# Changing a nanobody against a bacterial ANR regulator

The target is a bacterial ANR family transcriptional regulator.

Target sequence: MNGFRNSSRNGQVWRYQSAGSRAVILEVSGRWMEAAEAWRRAAGVAPRTDWQQFARKRAEHCHRRCRGRV

Starting nanobody, numbered sequentially along the chain: QVQLVESGGGLVQAGGSLRLSCAASGSIFGILYRGWYRQAPGKQRELVAAILGNGLIVYADSVKGRFTLSRDNAKNTVYLQMNSLKPEDTAVYYCNVAASRSYWGQGTQVTVSS

The two are predicted to dock like this:
Amino acid sequence: MNGFRNSSRNGQVWRYQSAGSRAVILEVSGRWMEAAEAWRRAAGVAPRTDWQQFARKRAEHCHRRCRGRV
Amino acid sequence: QVQLVESGGGLVQAGGSLRLSCAASGSIFGILYRGWYRQAPGKQRELVAAILGNGLIVYADSVKGRFTLSRDNAKNTVYLQMNSLKPEDTAVYYCNVAASRSYWGQGTQVTVSS
Repeated sequence: MNGFRNSSRNGQVWRYQSAGSRAVILEVSGRWMEAAEAWRRAAGVAPRTDWQQFARKRAEHCHRRCRGRV
Repeated sequence: QVQLVESGGGLVQAGGSLRLSCAASGSIFGILYRGWYRQAPGKQRELVAAILGNGLIVYADSVKGRFTLSRDNAKNTVYLQMNSLKPEDTAVYYCNVAASRSYWGQGTQVTVSS
């Protein structure tokens, strides 16, 4: 199978990874509300539906943790 | 299908060190992070350390300065060097890769005795 580089797709992947990086940082810091918002931002830039769904599930998880702590 | 294989857990005295390994069989595109979670008895699973897709490494506050995450891309393996271990670090440690889905290892027990 010939692999062609697609700079537009690489850029979308990098945007998703960058947004997810911020969300992970907030999550490991225990800032659940901020992490939830960051995961929703990652979902908004996800290049594929399954990646979007993963990020949305993470956002919902973080929201549940935030409500239980506040 | 990707499989994650963990190794390196065990029993160690407080103040000691352990190194965990996690090898991945196969390639995964779009990795958000890969790293380690842990779950102590009676507690919820928590993220310990991760290498993000952009190469940045993050740590939970409770392990900063004591744990070091590294990788060997040629072997598709990440390592967690755990130094200055404390009884509170006792948990099952799970390798995790997050991309379009989550991949999990079987878990490896780390027990830190006083």

All structures here are computed, and every shift in binding is a prediction rather than a measurement.

## Y59R

The binder's Y59 lies in CDR2, with no reliable contacts because the starting design cannot be placed confidently on the target. What does trading its ring for a positive charge do?

Result: Predicted binding is about the same. The placement remains uncertain, so there are no contacts to interpret, and the starting design stays the running best.

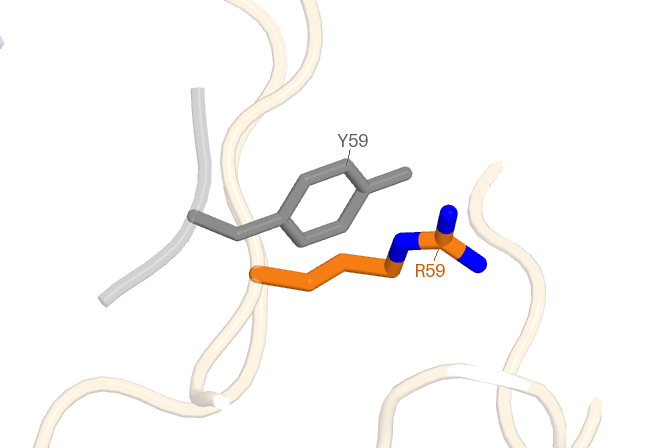
Y59R has no target residue near enough to draw; close-ups show old side chains in gray, new ones in orange and target residues in blue. Only one of the repeated predictions is pictured each time, with dashes for its possible hydrogen bonds; the description keeps to bonds found in a majority of the models.

## L32M

The binder's L32, in CDR1, likewise has no dependable partner. Does the more flexible methionine make a difference?

Result: The predicted effect is neutral. This mutant also lacks a trustworthy pose, and the change is not kept.

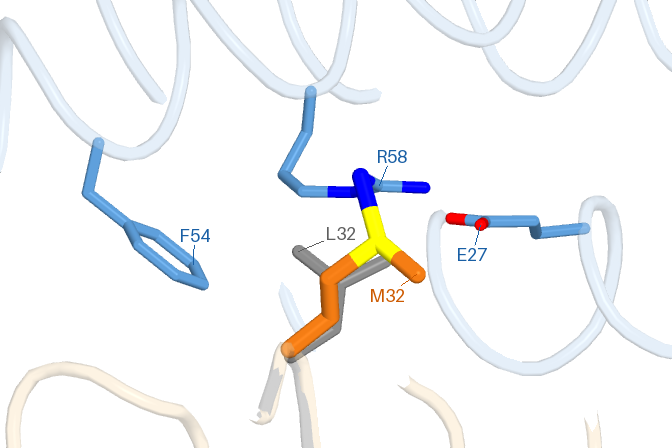
L32M near target E27, F54 and R58, with the old binder overlaid on the new pose.

## S102D

In CDR3, the binder's S102 has no contacts that can be assigned with confidence. What happens when it becomes acidic?

Result: There is a predicted gain, and S102D becomes the running best. A credible pose emerges, with D102 resting against target F54. The negative charge may suit the neighborhood of target R58, although no salt bridge appears in this model.

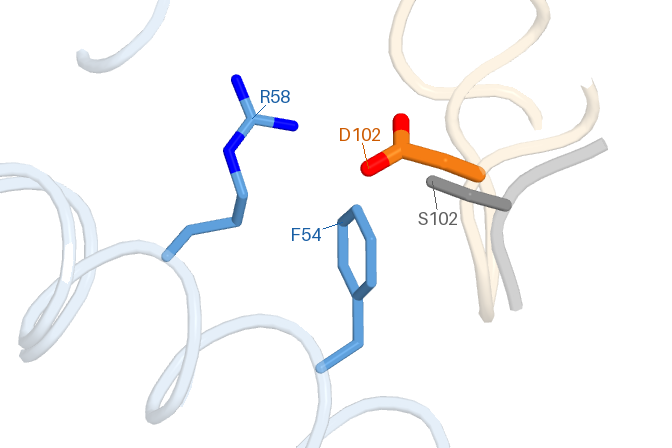
S102D with target F54 and R58.

## D102E

The binder's D102 lies against target F54. How does the same charge fare on a longer side chain?

Result: The prediction hardly moves, so aspartate stays. E102 keeps the F54 contact and forms a salt bridge with target R58. However, binder Y33 loses its hydrogen bond to that arginine and binder V58 leaves target V28, which may cancel the benefit.

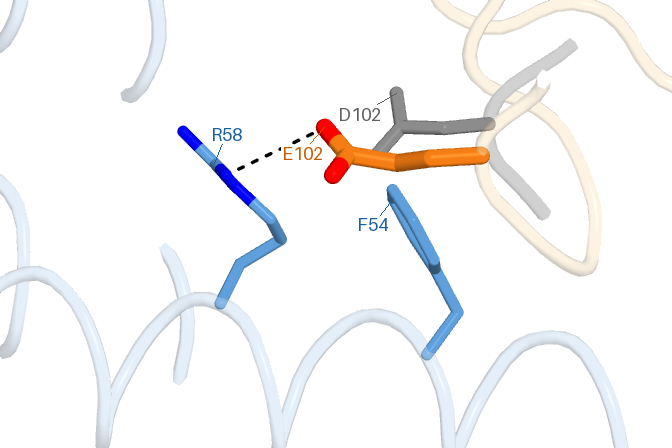
D102E with target F54 and R58.

## G30K and A99S

The binder's G30, in CDR1, grazes target Q17 and W51, while its A99, in CDR3, brushes target Y16 and F54. What comes of a lysine and a serine here?

Result: The predicted effect is negative. The binder can no longer be placed reliably. Lysine may crowd the site, or serine may be too polar beside the aromatic rings, but the pair cannot be separated.

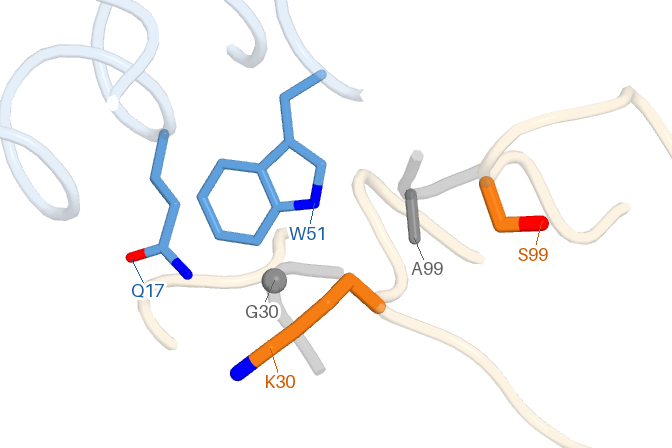
G30K and A99S with target Q17 and W51.

## Y59F and S100N

The binder's Y59 makes only glancing contact with target V28, and its S100, in CDR3, sits against target W51. What follows from removing the tyrosine's hydroxyl and giving position 100 an amide?

Result: Predicted binding is essentially unchanged, and neither change is kept. F59 remains marginal. N100 holds on to W51 and adds packing and a hydrogen bond with target D50, yet the extra contacts bring no net advantage.

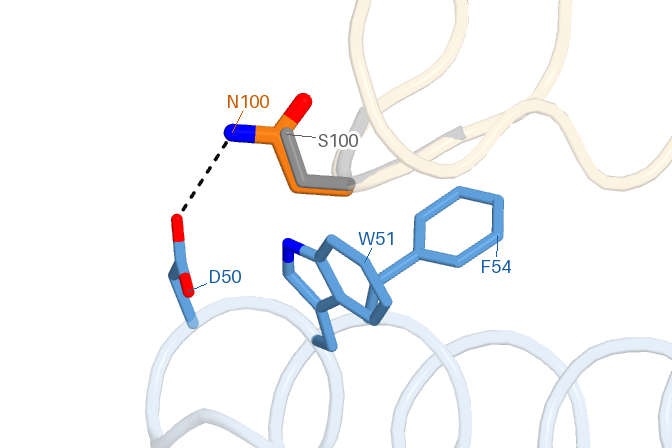
S100N with target D50, W51 and F54.

## V58Y

The binder's V58, in CDR2, packs against target V28. How does a much larger, aromatic residue do in its place?

Result: A large predicted gain makes this the running best, carrying V58Y and S102D. Y58 spans target I25 and V28, probably covering their hydrophobic helix surface better than valine can.

Other CDR2 contacts shift too. Binder G53 and N54 gain backbone hydrogen bonds to target S21, and N54 meets target W14, while binder L52 leaves target V24.

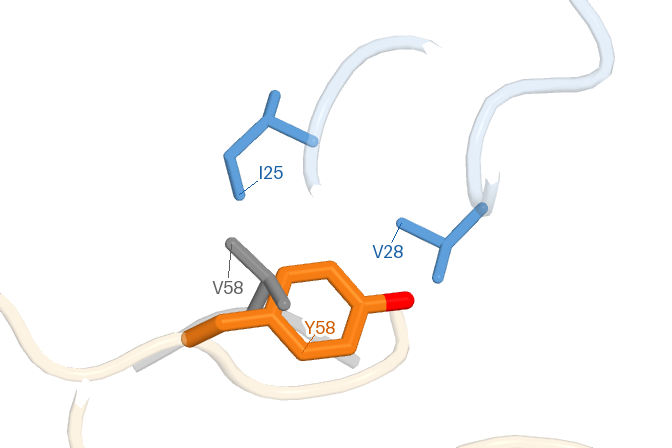
V58Y with target I25 and V28.

## S100M

In the running best, the binder's S100 rests against target D50. What does a long, nonpolar methionine do here?

Result: The mutant shows a predicted loss, even though M100 touches both target D50 and W51. An exposed spot beside a carboxylate may favor a small polar residue, which would fit the earlier tolerance of asparagine.

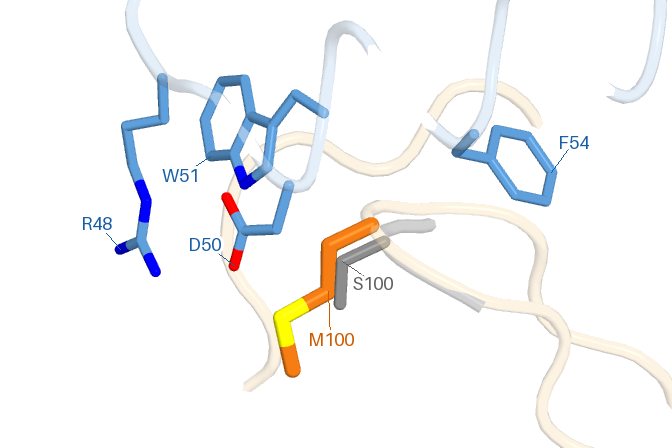
S100M with target R48, D50, W51 and F54.

## G30A and N54S

The binder's G30 skims target Y16, Q17 and W51. Its N54 packs against target W14 and S21, with a backbone hydrogen bond to S21. What if the first grows and the second shrinks?

Result: The predicted effect is strongly negative. A30 presses against Q17 and W51, but S54 finds no lasting partner, and binder G53 loses its bond to S21. Binder A99 gains a backbone bond to target Y16 as contacts rearrange. The weakened hold on S21 may be responsible, though either change could contribute.

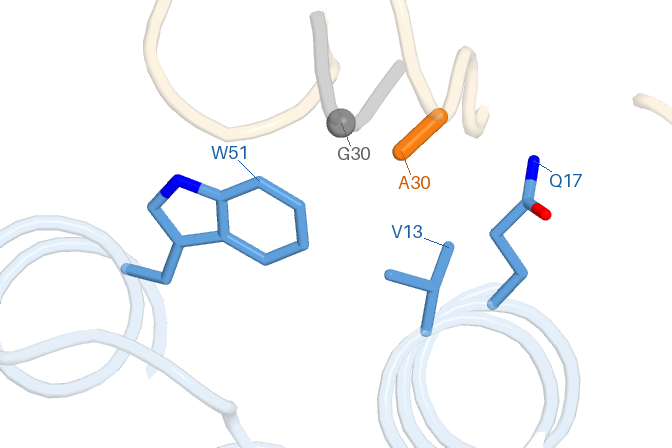
G30A with target V13, Q17 and W51.

## G53T

The binder's G53 hydrogen-bonds to target S21 through its backbone. What is the effect of putting threonine in this part of CDR2?

Result: A predicted loss follows. T53 only brushes target Q17, the S21 bond disappears, and binder N54 loses its W14 contact and its own bond to S21. A few contacts form elsewhere, but threonine's branched side chain may fit poorly this close to the helix.

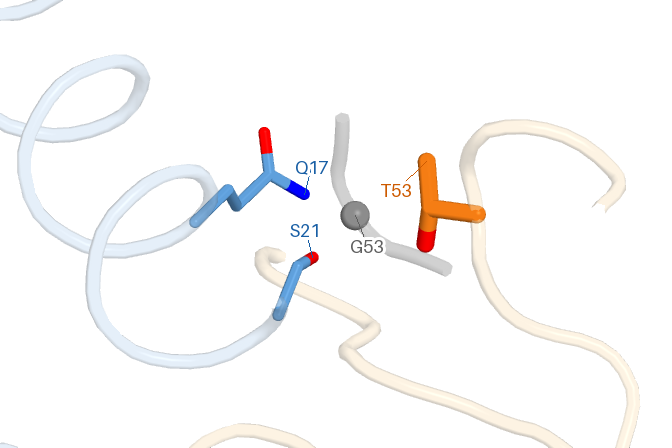
G53T with target Q17 and S21.

## A98F and R101K

In CDR3, the binder's A98 packs against target F54, which its R101 only just reaches. How do a phenylalanine and a lysine compare?

Result: The predicted loss is large. F98 touches target V24, W39 and F54, while K101 has no consistent contact. Binder Y33 loses its hydrogen bond to target R58, and binder Y58 comes off target V28. The new ring may displace these contacts, although the lysine's share is unknown.

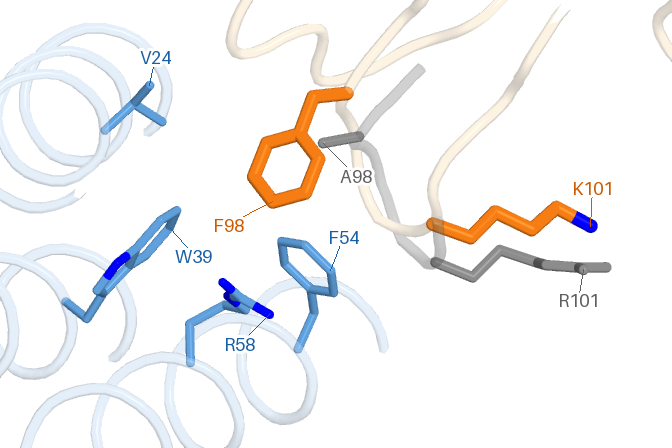
A98F and R101K with target V24, W39, F54 and R58.

## Y58F

The binder's Y58 covers target I25 and V28. Does it matter if the ring loses its hydroxyl?

Result: The predicted effect is sharply negative. F58 keeps V28 but no longer packs against I25. The hydroxyl may extend or orient the side chain usefully. It has no identified hydrogen bond to the target, so the contacts only partly explain a loss this large.

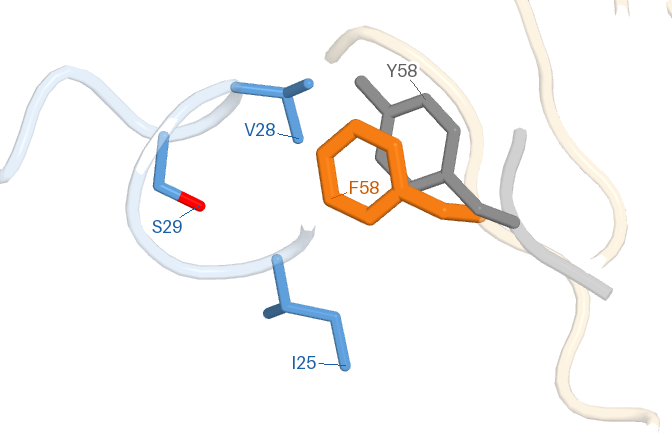
Y58F with target I25, V28 and S29.

## Y33N

The binder's Y33, in CDR1, packs against target V24 and R58 and hydrogen-bonds to R58. What happens with the smaller, polar asparagine?

Result: There is a large predicted loss, and the pose becomes unreliable. Asparagine can form hydrogen bonds, but it probably lacks the reach and nonpolar surface to serve both target residues.

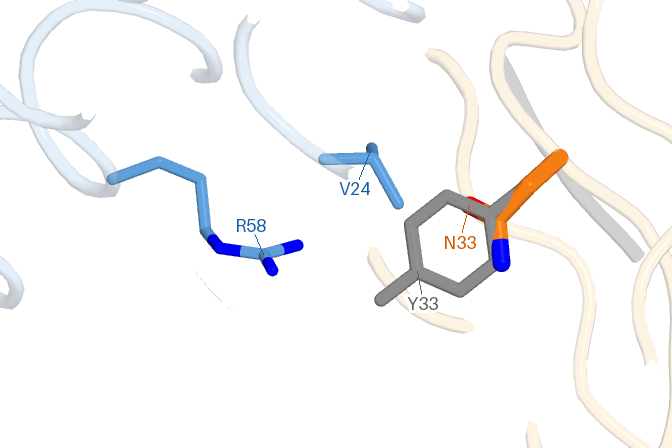
Y33N with target V24 and R58.

## D102E alongside Y58

The binder's D102 still rests on target F54. How does glutamate behave now that the binder carries Y58?

Result: Again the predicted effect is neutral, and D102 stays. E102 keeps F54 and forms the salt bridge with target R58, while binder L52 regains target V24. The contacts do not explain why these additions yield no gain.

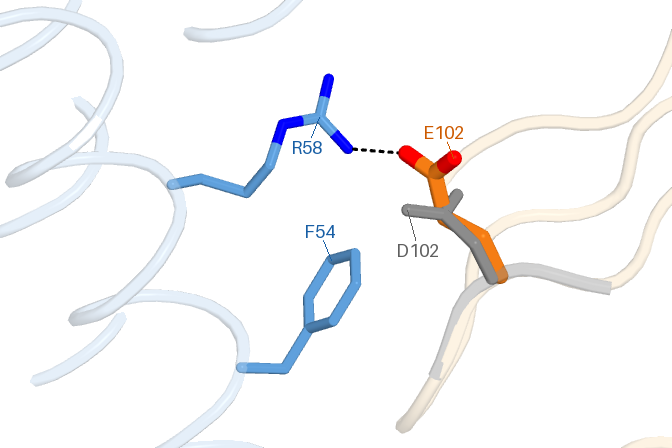
D102E in the Y58 binder, with target F54 and R58.

## L32I and G53S

The binder's L32 packs against target Y16, Q17, W39 and F54, and its G53 has a backbone hydrogen bond to target S21. What do isoleucine and serine make of these sites?

Result: The predicted effect is strongly positive, and both changes join the running best. I32 packs against target Y16, G20 and W39 and gains a backbone hydrogen bond to S21. S53 lies against Q17, hydrogen-bonding to its backbone and to S21.

Binder A99 adds a backbone bond to target Y16, binder S100 meets target W51, and binder D102 forms a salt bridge with target R58. Binder N54 gives up W14 and S21, so those contacts appear dispensable here. Serine may fit where threonine's extra methyl does not, but neither change can be credited alone.

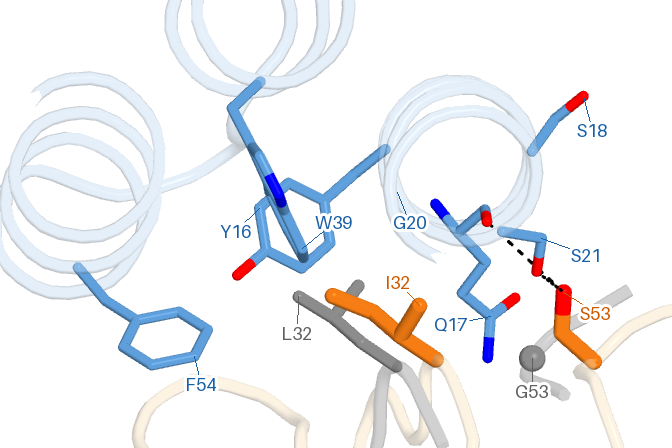
L32I and G53S with target Y16, Q17, S18, G20, S21, W39 and F54.

## R101S and D102H

The binder's R101 grazes target F54, while its D102 packs against F54 and pairs with target R58. What does replacing both charged residues do?

Result: The outcome is a large predicted loss. S101 and H102 retain the F54 contacts, but the salt bridge is gone. So are the hydrogen bonds from binder Y33 to target R58 and from binder I32 to target S21. Losing the acid is a plausible cause, though R101S may also contribute.

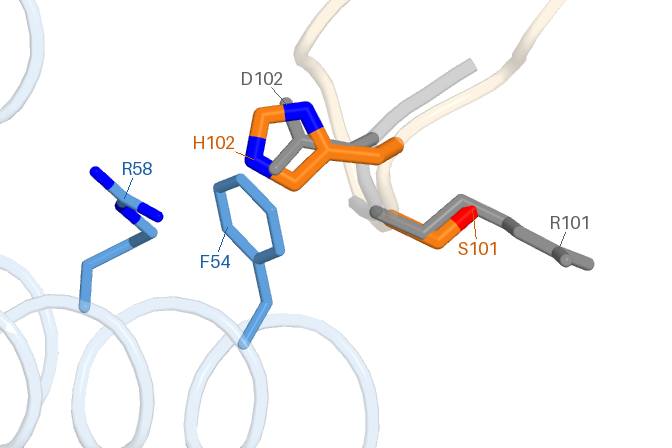
R101S and D102H with target F54 and R58.

## D102E alongside I32 and S53

In this running best, the binder's D102 touches target F54 and forms a salt bridge with target R58. What does an extra methylene do in this setting?

Result: This time the predicted effect is negative. E102 keeps both interactions, but binder I32 loses its bond to target S21 and binder framework residue L47 leaves target V28. Added packing by binder Y33 and L52 does not compensate. With aspartate already reaching R58, extra length may simply nudge the binder out of position.

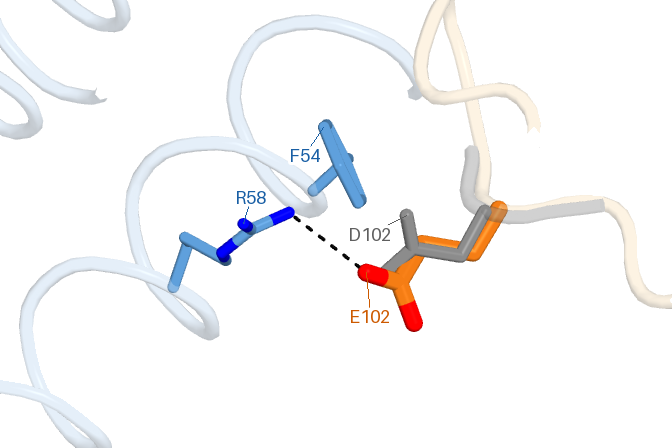
D102E in the I32 and S53 binder, with target F54 and R58.

## G30P and I32F

The binder's G30 lightly touches target V13, Y16, Q17 and W51. Its I32 packs against target Y16, G20 and W39, with a backbone bond to target S21. How do proline and phenylalanine fare?

Result: The pair brings a large predicted loss. P30 packs against Y16, Q17 and W51, and F32 adds target Q17, V24 and F54 to its partners. Yet the backbone bond to S21 disappears, and binder L47, L52 and S53 each lose a packing contact. Proline may distort the loop, or phenylalanine may overfill its site.

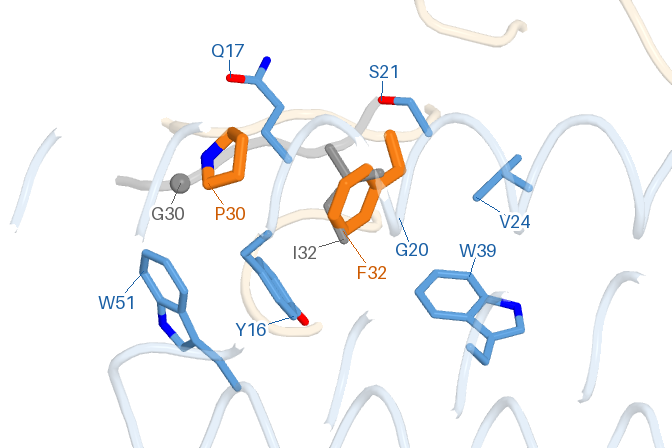
G30P and I32F with target Y16, Q17, G20, S21, V24, W39 and W51.

## What this target wants from a binder

The best design overall carries L32I, G53S, V58Y and S102D. It shows a large predicted gain over the start, with a confidently modelled interface.

Final sequence: QVQLVESGGGLVQAGGSLRLSCAASGSIFGIIYRGWYRQAPGKQRELVAAILSNGLIYYADSVKGRFTLSRDNAKNTVYLQMNSLKPEDTAVYYCNVAASRDYWGQGTQVTVSS

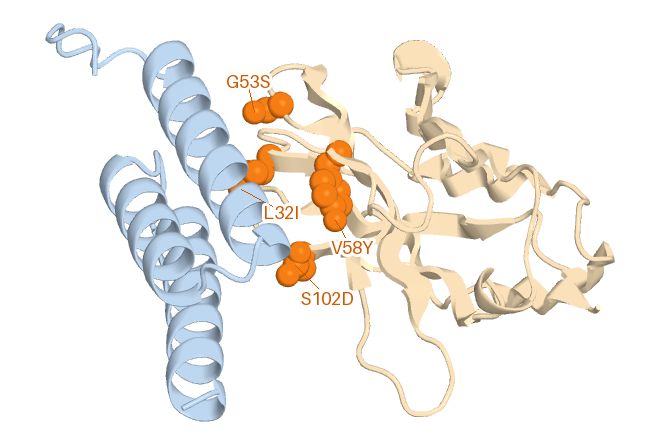
The final complex, with the target pale blue, the binder pale orange and the changed side chains as orange spheres.

The predictions favor a binder that combines hydrophobic packing with well-placed polar groups along the target's helices. In CDR1, binder I32 supplies a medium-sized hydrophobic side chain against target Y16, G20 and W39. Binder Y33 provides both a ring for target V24 and a hydrogen bond to target R58.

In CDR2, they favor a small hydroxyl-bearing serine at binder position 53, bonding to target Q17 and S21, though it is only tested together with I32. Position 58 prefers tyrosine, over target V28, to either valine or phenylalanine. In CDR3, they favor a small polar residue at position 100 beside target W51, and a short acid at 102 facing target F54 and R58.

Unchanged binder residues complete the interface. F29 covers target V13 and W51, L52 lies on target S21 and I25, and the backbones of I31 and A99 bond to target Q17 and Y16, respectively. From the framework, L47 meets target V28 and Q44 hydrogen-bonds to target R65.

The predictions argue against asparagine at binder position 33, threonine at 53, methionine at 100 and, in the final setting, glutamate at 102. Replacing G30, putting phenylalanine at 32 or 98, and removing the acid at 102 also look risky, though each is seen only in a pair. Extra contacts alone are a poor guide, since several mutants touch more of the target and still show a predicted loss.